# An antibody Fv against a Corynebacterium DUF3223 protein

## The starting interface

The starting design is an antibody Fv modelled against a DUF3223 domain-containing protein from Corynebacterium.

Target sequence: MTYHVGGIDFPTKKAATEHARSVLYRWPPKLPIHGPDAVFIRDLLTHHPFAEDKIGGGVHTVFIDFGDYGHRHFNVRRVDGTVDNFSIKQCVGALIESEGVA

Starting design: VH: QVQLQQPGAELVKPGASVKLSCKASGYTFTSYFMHWVKQRPGRGLEWIGRIFTRKGKAAYNEKFKSKATLTVDKPSSTAYMALSSLTSADSAVYYCARQSVLGPPALDYWGQGTTLTVSS VL: QAVVTQESALTTSPGETVTLTCRSSTGLGPLREAPNWVQEKPDHLFTGLIGGASNRLPGVPARFSGSLIGDKAALTITGGQTEDEAIYFCALILPKGIVFGGGTKLTVL

Modelled complex:
């Protein structure tokens, strides 16, 4: 049984979290994330408990910025230019085991 | 082949309710918004609402909030719109249209529309 | 609350280039990827053409292109064909929902 996110299969939620954290520190803040990492983070966002609100009308880019205490966190920039942040923990916590996929 | 299949026509009486369907095929149903759009002759297109098919969470145009209810059935890859307390003003063509959530937003595929006639 | 305005009608000829425009009453400003273009052919045949202001959707002929010109979205048909006679809707996909323009009837003579 696995968790499927952005074309990657994870044996545990911990493994998915570790991958998300690796992306969080691989990219420069404030600039768009690209390539397979962007595919992964975009799909991870769709699992957020409030994904509809975070996505809004559509995702323009995903990027990293600093929070109140200087910690890195993911952000979404919507197609209307508005931004919001989202938590790895909330996204991964909402993952369910792969459905209908062998 | 992405397809959104809608019934061609529905005939209902005033005061009744109807549940319109949009059966999706050819793609991963849970990775998209499904939108519903109303078209009356000479009146253009009106957005009714959208539903995120993974979570079943809907958002509505305020104008339609008391008229329309959006749901999904994930096993059958079918989106539904229920319309209540029908009047002649509800006579229109109703479309489903999908929007990607993994890339730039695009209303890429549309159903053929269901023509709803509310008549005595 | 935004109102999306399009030309009501345009006429072109086969082989000519035509540009349709889409203006928001509140301006496009940060709405860089909100514009979409959708084609309606008889009878009620809707097809997406352009998403994210400029991304041509799969299967859409190369003669269709989307762009931002100043504070407007634009759909350009380069070398128009008789089958391009249709109604073209601009749609702004926003967090609060979709705002459609009134549609431009393109006649190809």

Numbering is sequential along each chain. Binder residues are marked VH or VL, and unmarked residues belong to the target.

CDR-H2 lies against a helical surface, where VH Arg54, VH Arg50 and VH Lys57 form salt bridges with Asp43, Glu52 and Asp53, respectively. CDR-H3 extends from Arg42 to the loop residues Gly57, Gly58 and Val79, while CDR-L1 covers His60, Val79 and Asp80.

Nothing here is measured in a laboratory: the structures are predicted, and each effect is judged by the model's score for the interface. Every step modifies the reference, the best design up to that point, and is compared with it.

## CDR-H3 and the surrounding loops

Step 1 combines VH Leu102Glu with VL Leu31His/Glu33Ile and is predicted to weaken binding greatly. In the reference, VH Leu102 rests against Asp43, VL Leu31 against Asp80, and VL Glu33 hydrogen-bonds to His60. The variant cannot be placed reliably, so its contacts are unknown. Repulsion between the new glutamate and Asp43 is one possible contributor.

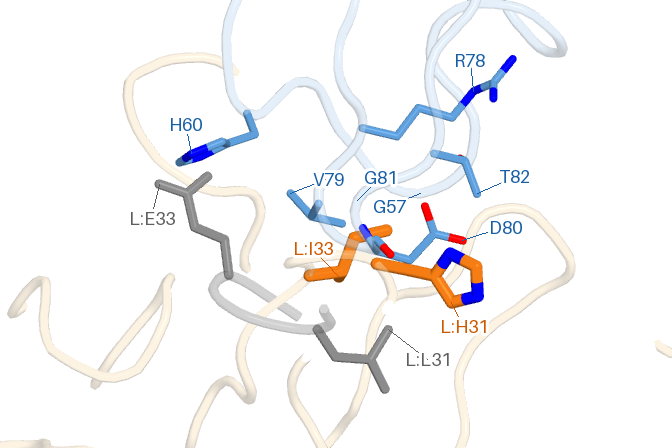
VL Leu31His/Glu33Ile overlaid on the reference pose near His60, Val79 and Asp80, with old side chains gray, new ones orange and target residues blue. Only one of the repeated predictions is pictured each time, with dashes for its possible hydrogen bonds; the discussion ignores those that don't recur across predictions.

In step 2, VH Leu102Met/Gly103Asp with VL Glu33Arg gives a far poorer predicted binder. The substitutions affect both the CDR-H3 tip, beside Arg42 and Asp43, and the light-chain contact with His60. No dependable pose emerges, and their effects cannot be separated here.

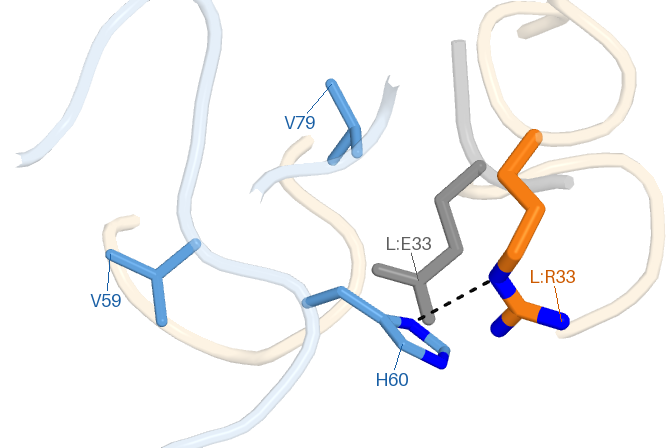
VL Glu33Arg beside Val59, His60 and Val79.

Step 3, VH Gly103Asp alone, is computed to be strongly unfavorable. The glycine only grazes Arg42 and Val59, yet replacing it leaves the binding mode uncertain. Although aspartate could in principle pair with Arg42, this turn probably needs the small size or backbone freedom of glycine. The substitution could by itself account for step 2.

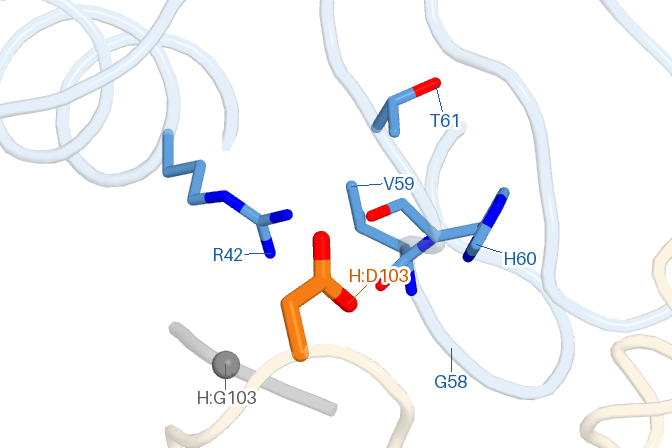
VH Gly103Asp overlaid on the reference pose near Arg42, Val59 and His60.

## CDR-H1, CDR-H2 and the helical surface

Step 4, VH Phe33Trp/Lys55Leu/Gln99Ala, is far inferior by the score. In the reference, VH Phe33 lies against Glu52 and Ile55, while VH Lys55 and VH Gln99 hydrogen-bond to the backbone of His47 and Gly57, respectively. Leucine and alanine side chains cannot make such bonds, and tryptophan needs more room, but without a trustworthy pose the cause stays open.

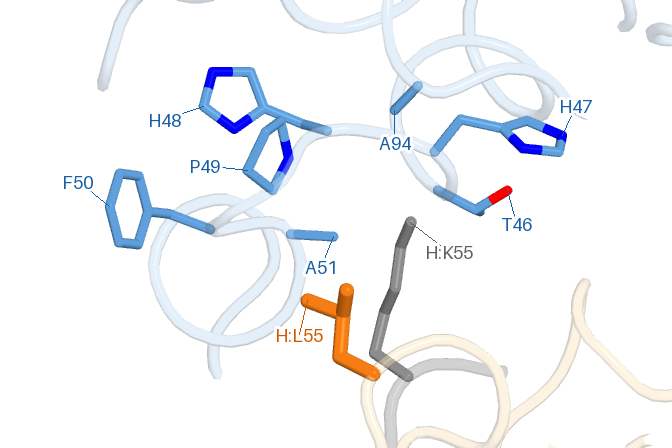
VH Lys55Leu beside Thr46, His47, His48 and Pro49.

With VH Arg54Lys in step 5, predicted affinity decreases. Lysine still touches Thr46 and His47 but loses arginine's salt bridge to Asp43 and hydrogen bond to Thr46. The bridge from VH Lys57 to Asp53 also disappears. In this setting, the longer, branched arginine seems better able to reach both of its partners.

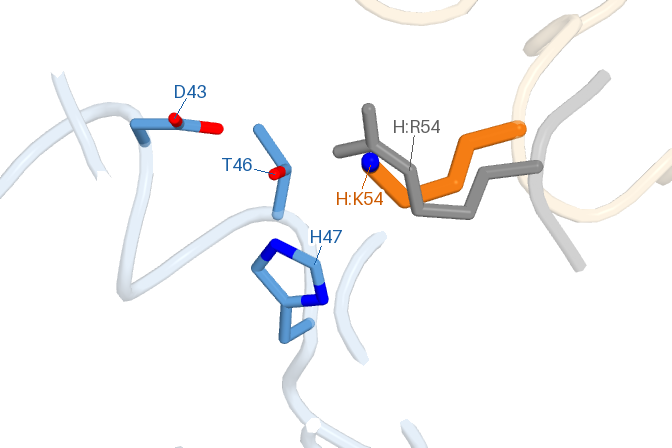
VH Arg54Lys with Asp43, Thr46 and His47.

## CDR-L1 and the surface around Val79

Step 6, VL Ala34Gly, is predicted to strengthen binding and becomes the reference. Neither residue contacts the target consistently, so the effect is presumably indirect, perhaps through loop flexibility. Elsewhere, VH Ser31 gains a hydrogen bond to Asp43 and VL Leu31 leaves Asp80, but these mixed shifts do not clearly explain the gain.

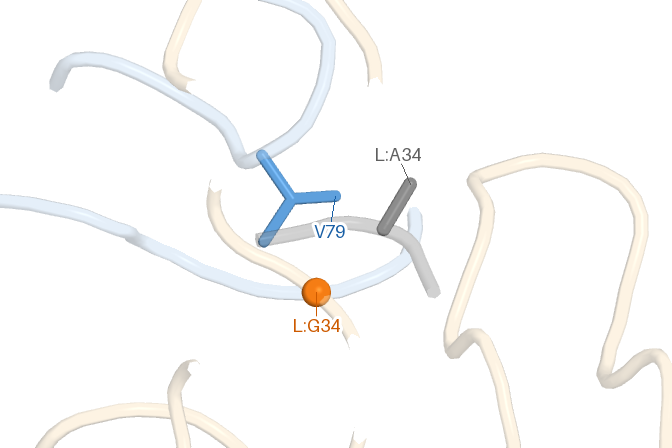
VL Ala34Gly near Val79.

Step 7 introduces VL Glu33Phe, and predicted affinity increases. The glutamate's hydrogen bond to His60 is lost, but the ring keeps contact with His60 and Val79 and extends to Arg77 and Gly81. Nonpolar coverage appears to suit this patch better than a carboxylate, which is costly to remove from water. The substitution is carried forward.

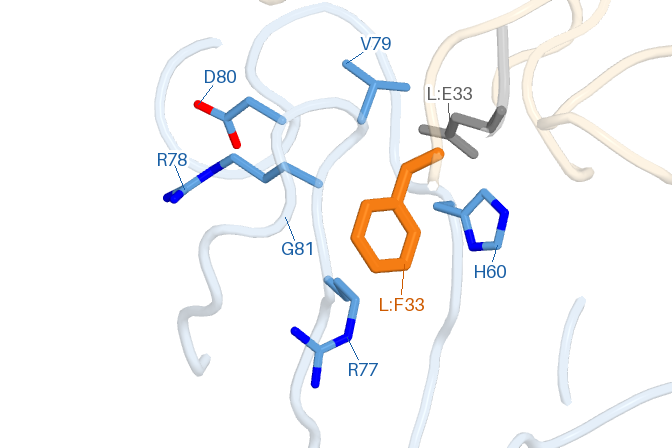
VL Glu33Phe with His60, Arg77, Val79 and Gly81.

## Heavy- and light-chain contacts across the site

Step 8 joins VH Arg50Leu/Gly103Ser to VL Phe33Ile and yields a much poorer predicted binder. In the reference, VH Arg50 now only brushes Glu52 and Gly57, while the backbone of VH Gly103 hydrogen-bonds to Arg42. The variant has no reliable placement. A need for glycine would agree with step 3, although the other substitutions may contribute.

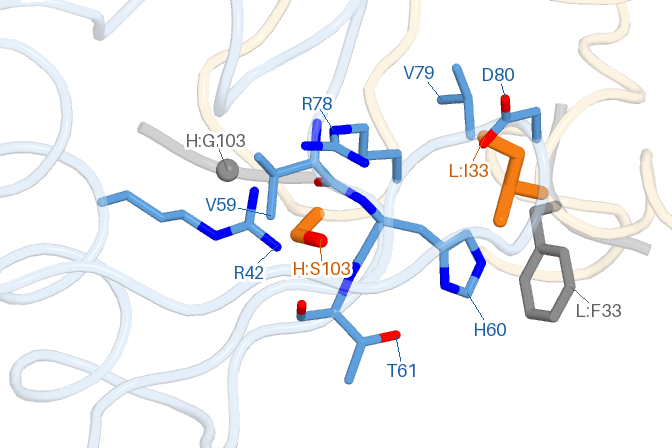
VH Gly103Ser and VL Phe33Ile overlaid on the reference pose near Arg42, His60 and Val79.

In step 9, VH Arg54Lys/Pro104Thr with VL Pro30Thr is computed to be highly unfavorable. Both prolines make only marginal contact in the reference, and the variant's pose is unresolved. Proline restricts the backbone, so these residues may hold their loops in shape, but their role cannot be separated from that of the lysine substitution.

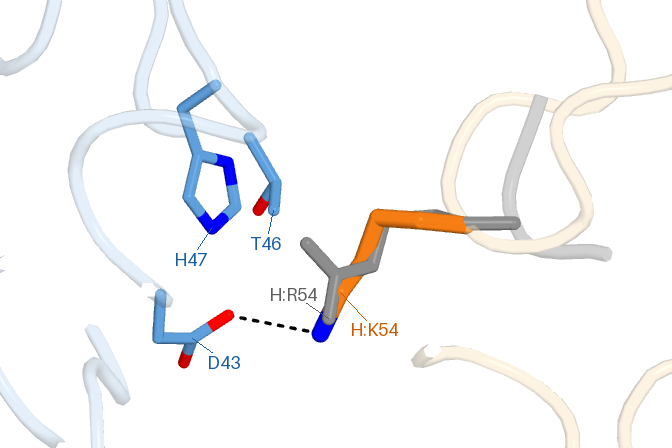
VH Arg54Lys near Asp43, Thr46 and His47.

Step 10, VH Phe33Met/Lys55Tyr with VL Phe33Pro, leaves predicted affinity about unchanged and is not retained. VH Met33 meets Ile55 more loosely than the ring does, and VL Pro33 keeps His60 and Val79 but gives up Arg77 and Gly81. VH Tyr55 lies against His47 and His48, bonding to the backbone of His47 instead of Thr46 and His48. Gains and losses may cancel.

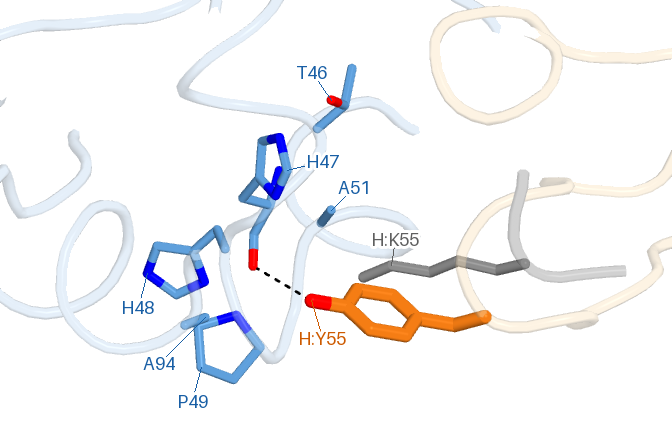
VH Lys55Tyr beside Thr46, His47 and His48.

Step 11, VH Lys55Ser/Val101Ile with VL Ile93Leu, is superior by the score, and all three substitutions enter the reference. VH Ser55 exchanges lysine's bonds to the target backbone for a hydrogen bond to Glu52. VH Ile101 keeps valine's contact with Thr46, reaches Ile55 and bonds to Arg42 through its own backbone. VL Leu93 touches Val79, as isoleucine does. Fuller packing and the new polar contacts may both help, but no substitution is tested alone.

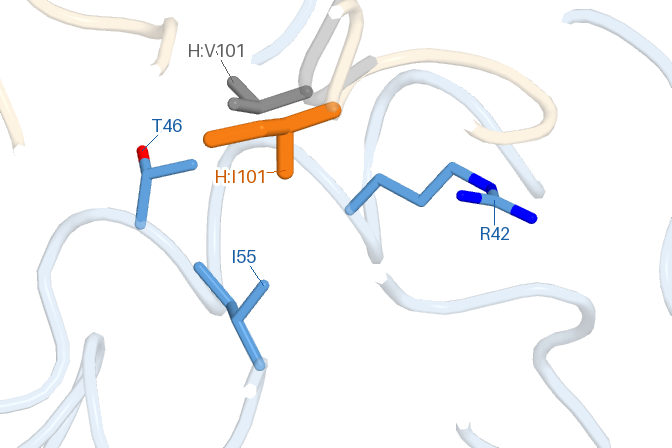
VH Val101Ile with Arg42, Thr46 and Ile55.

## CDR-H3 between Asp43 and Val79

Step 12, VH Leu102Asp, is predicted to weaken binding sharply. Leucine lies along Arg42 and Asp43, whereas the aspartate variant finds no convincing pose. Removing nonpolar surface and placing a negative charge near Asp43 probably outweigh any attraction to Arg42. The glutamate in step 1 fits the same reading.

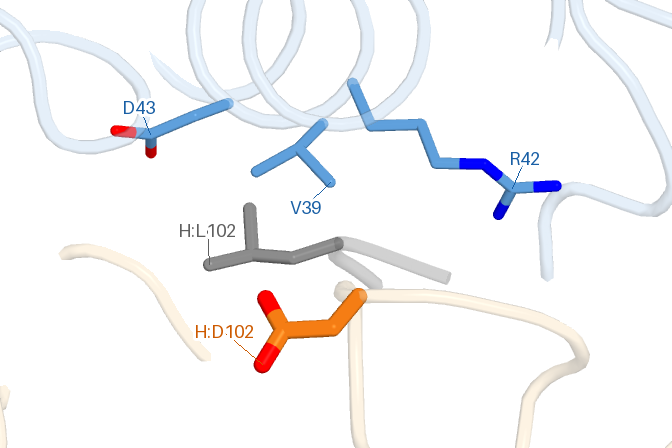
VH Leu102Asp near Val39, Arg42 and Asp43.

VH Pro105Thr, in step 13, is computed to be roughly neutral, so the reference stands. Proline contacts Gly58, Val59, His60 and Val79. Threonine stays against Gly58 and Val79 and adds a hydrogen bond to the Val59 backbone, which may compensate for the reduced packing.

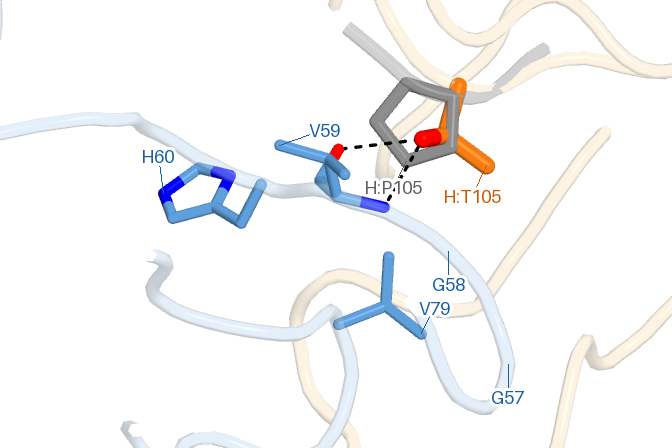
VH Pro105Thr with Gly58, Val59, His60 and Val79.

## The flanks on either side of CDR-H3

Step 14 combines VH Ser31Arg with VL Phe33Asn/Leu93Met, and predicted affinity decreases. VH Arg31 replaces serine's hydrogen bond to Asp43 with a salt bridge and also reaches the His4 backbone. VL Asn33 hydrogen-bonds to His60 but loses Arg77 and Gly81, while VL Met93 only skims Val79. The new polar contacts seem insufficient to offset looser light-chain packing and the loss of bonds from VH Arg54 to Thr46 and VH Ser55 to Glu52.

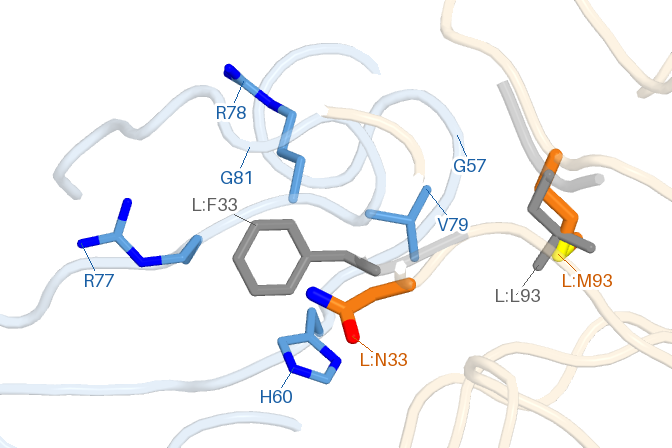
VL Phe33Asn/Leu93Met near Gly57, His60, Arg77 and Val79.

Step 15, VH Phe33Asn/Ser55Ala/Pro105Ile, is far inferior by the score. It removes the ring that meets Ile55 and the hydroxyl that bonds to Glu52, and puts a bulkier residue beside Gly58 and Val59. Any of these could matter, and the modelled complex is too uncertain to distinguish them.

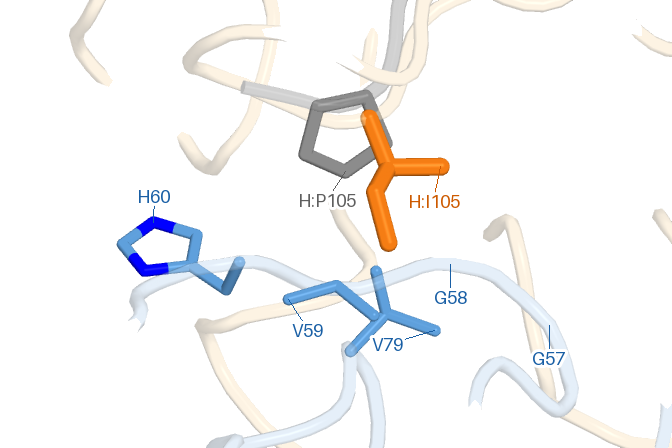
VH Pro105Ile overlaid on the reference pose near Gly58, Val59, His60 and Val79.

In step 16, VL Phe33Leu gives a comparable predicted binder and is not adopted. Leucine preserves the contacts with His60, Arg77 and Val79, though not Gly81. This suggests that the patch rewards nonpolar bulk without requiring an aromatic ring.

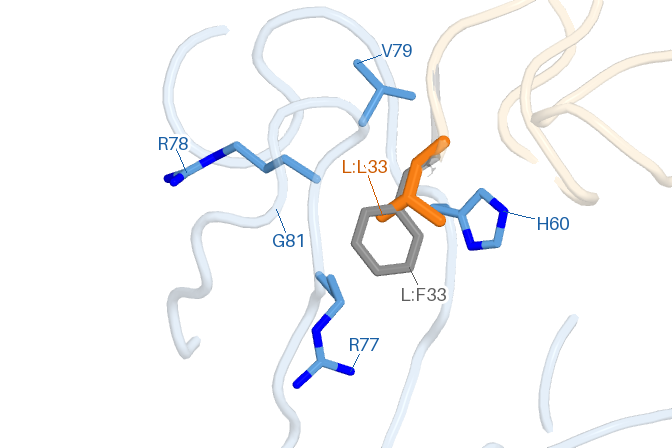
VL Phe33Leu with His60, Arg77, Val79 and Gly81.

Step 17 applies VH Arg54Lys to the current reference, and predicted affinity is essentially unchanged, so arginine stays. Unlike in step 5, lysine keeps the salt bridge to Asp43 and hydrogen-bonds to Thr46, as well as to His47. The contrast suggests that these interactions matter more than which basic residue supplies them, and that the surrounding design determines whether lysine can do so.

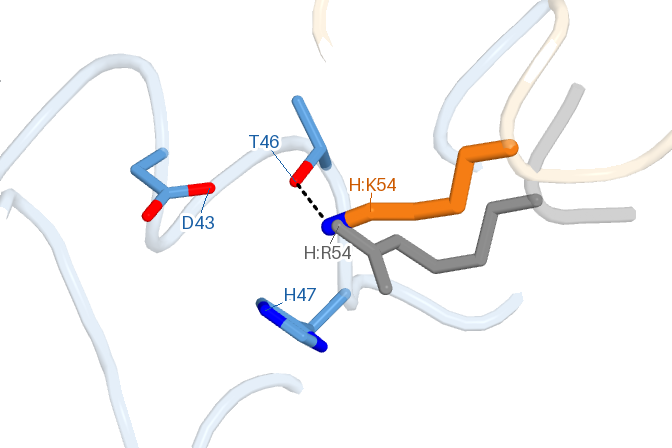
VH Arg54Lys beside Asp43, Thr46 and His47.

## The interface as a whole

The best design is the reference from step 11, carrying VH Lys55Ser/Val101Ile and VL Glu33Phe/Ala34Gly/Ile93Leu. It is a far better predicted binder than the starting design, and its interface is modelled with confidence.

Final design: VH: QVQLQQPGAELVKPGASVKLSCKASGYTFTSYFMHWVKQRPGRGLEWIGRIFTRSGKAAYNEKFKSKATLTVDKPSSTAYMALSSLTSADSAVYYCARQSILGPPALDYWGQGTTLTVSS VL: QAVVTQESALTTSPGETVTLTCRSSTGLGPLRFGPNWVQEKPDHLFTGLIGGASNRLPGVPARFSGSLIGDKAALTITGGQTEDEAIYFCALLLPKGIVFGGGTKLTVL

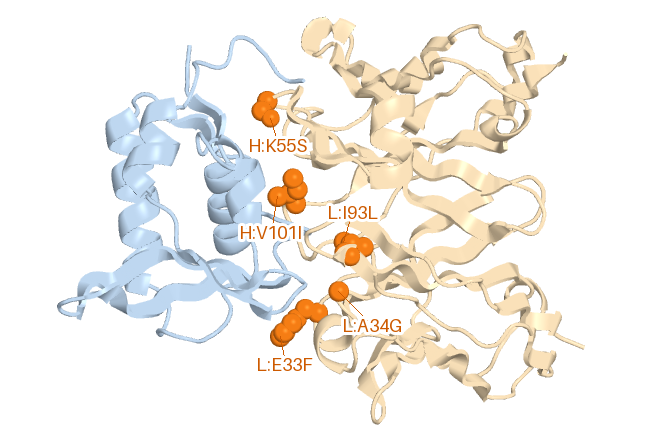
The whole final complex, with the target pale blue, the binder pale orange and side chains that differ from the start as orange spheres.

At the center of the site, the predictions favor a nonpolar CDR-H3 that engages Arg42 through backbone hydrogen bonds. VH Ile101 lies against Thr46 and Ile55, VH Leu102 covers Arg42 and Asp43, and VH Gly103 appears to need its lack of a side chain. A compact proline or threonine serves at VH position 105.

On the helical flank, the favored arrangement has a basic residue at VH position 54 that reaches Asp43 and Thr46, with arginine the more dependable choice. The best design also places VH Ser31 at Asp43, VH Ser55 at Glu52, VH Gln99 at the Gly57 backbone, and VH Phe33 and VH Phe52 against the helices, although none is tested alone. On the other flank, the predictions favor phenylalanine or leucine at VL position 33, covering His60, Arg77 and Val79, followed by VL Gly34.

The predictions argue most clearly against aspartate at VH positions 102 and 103, despite the nearby Arg42. They also disfavor giving up nonpolar coverage around Val79 in exchange for a side-chain hydrogen bond to His60.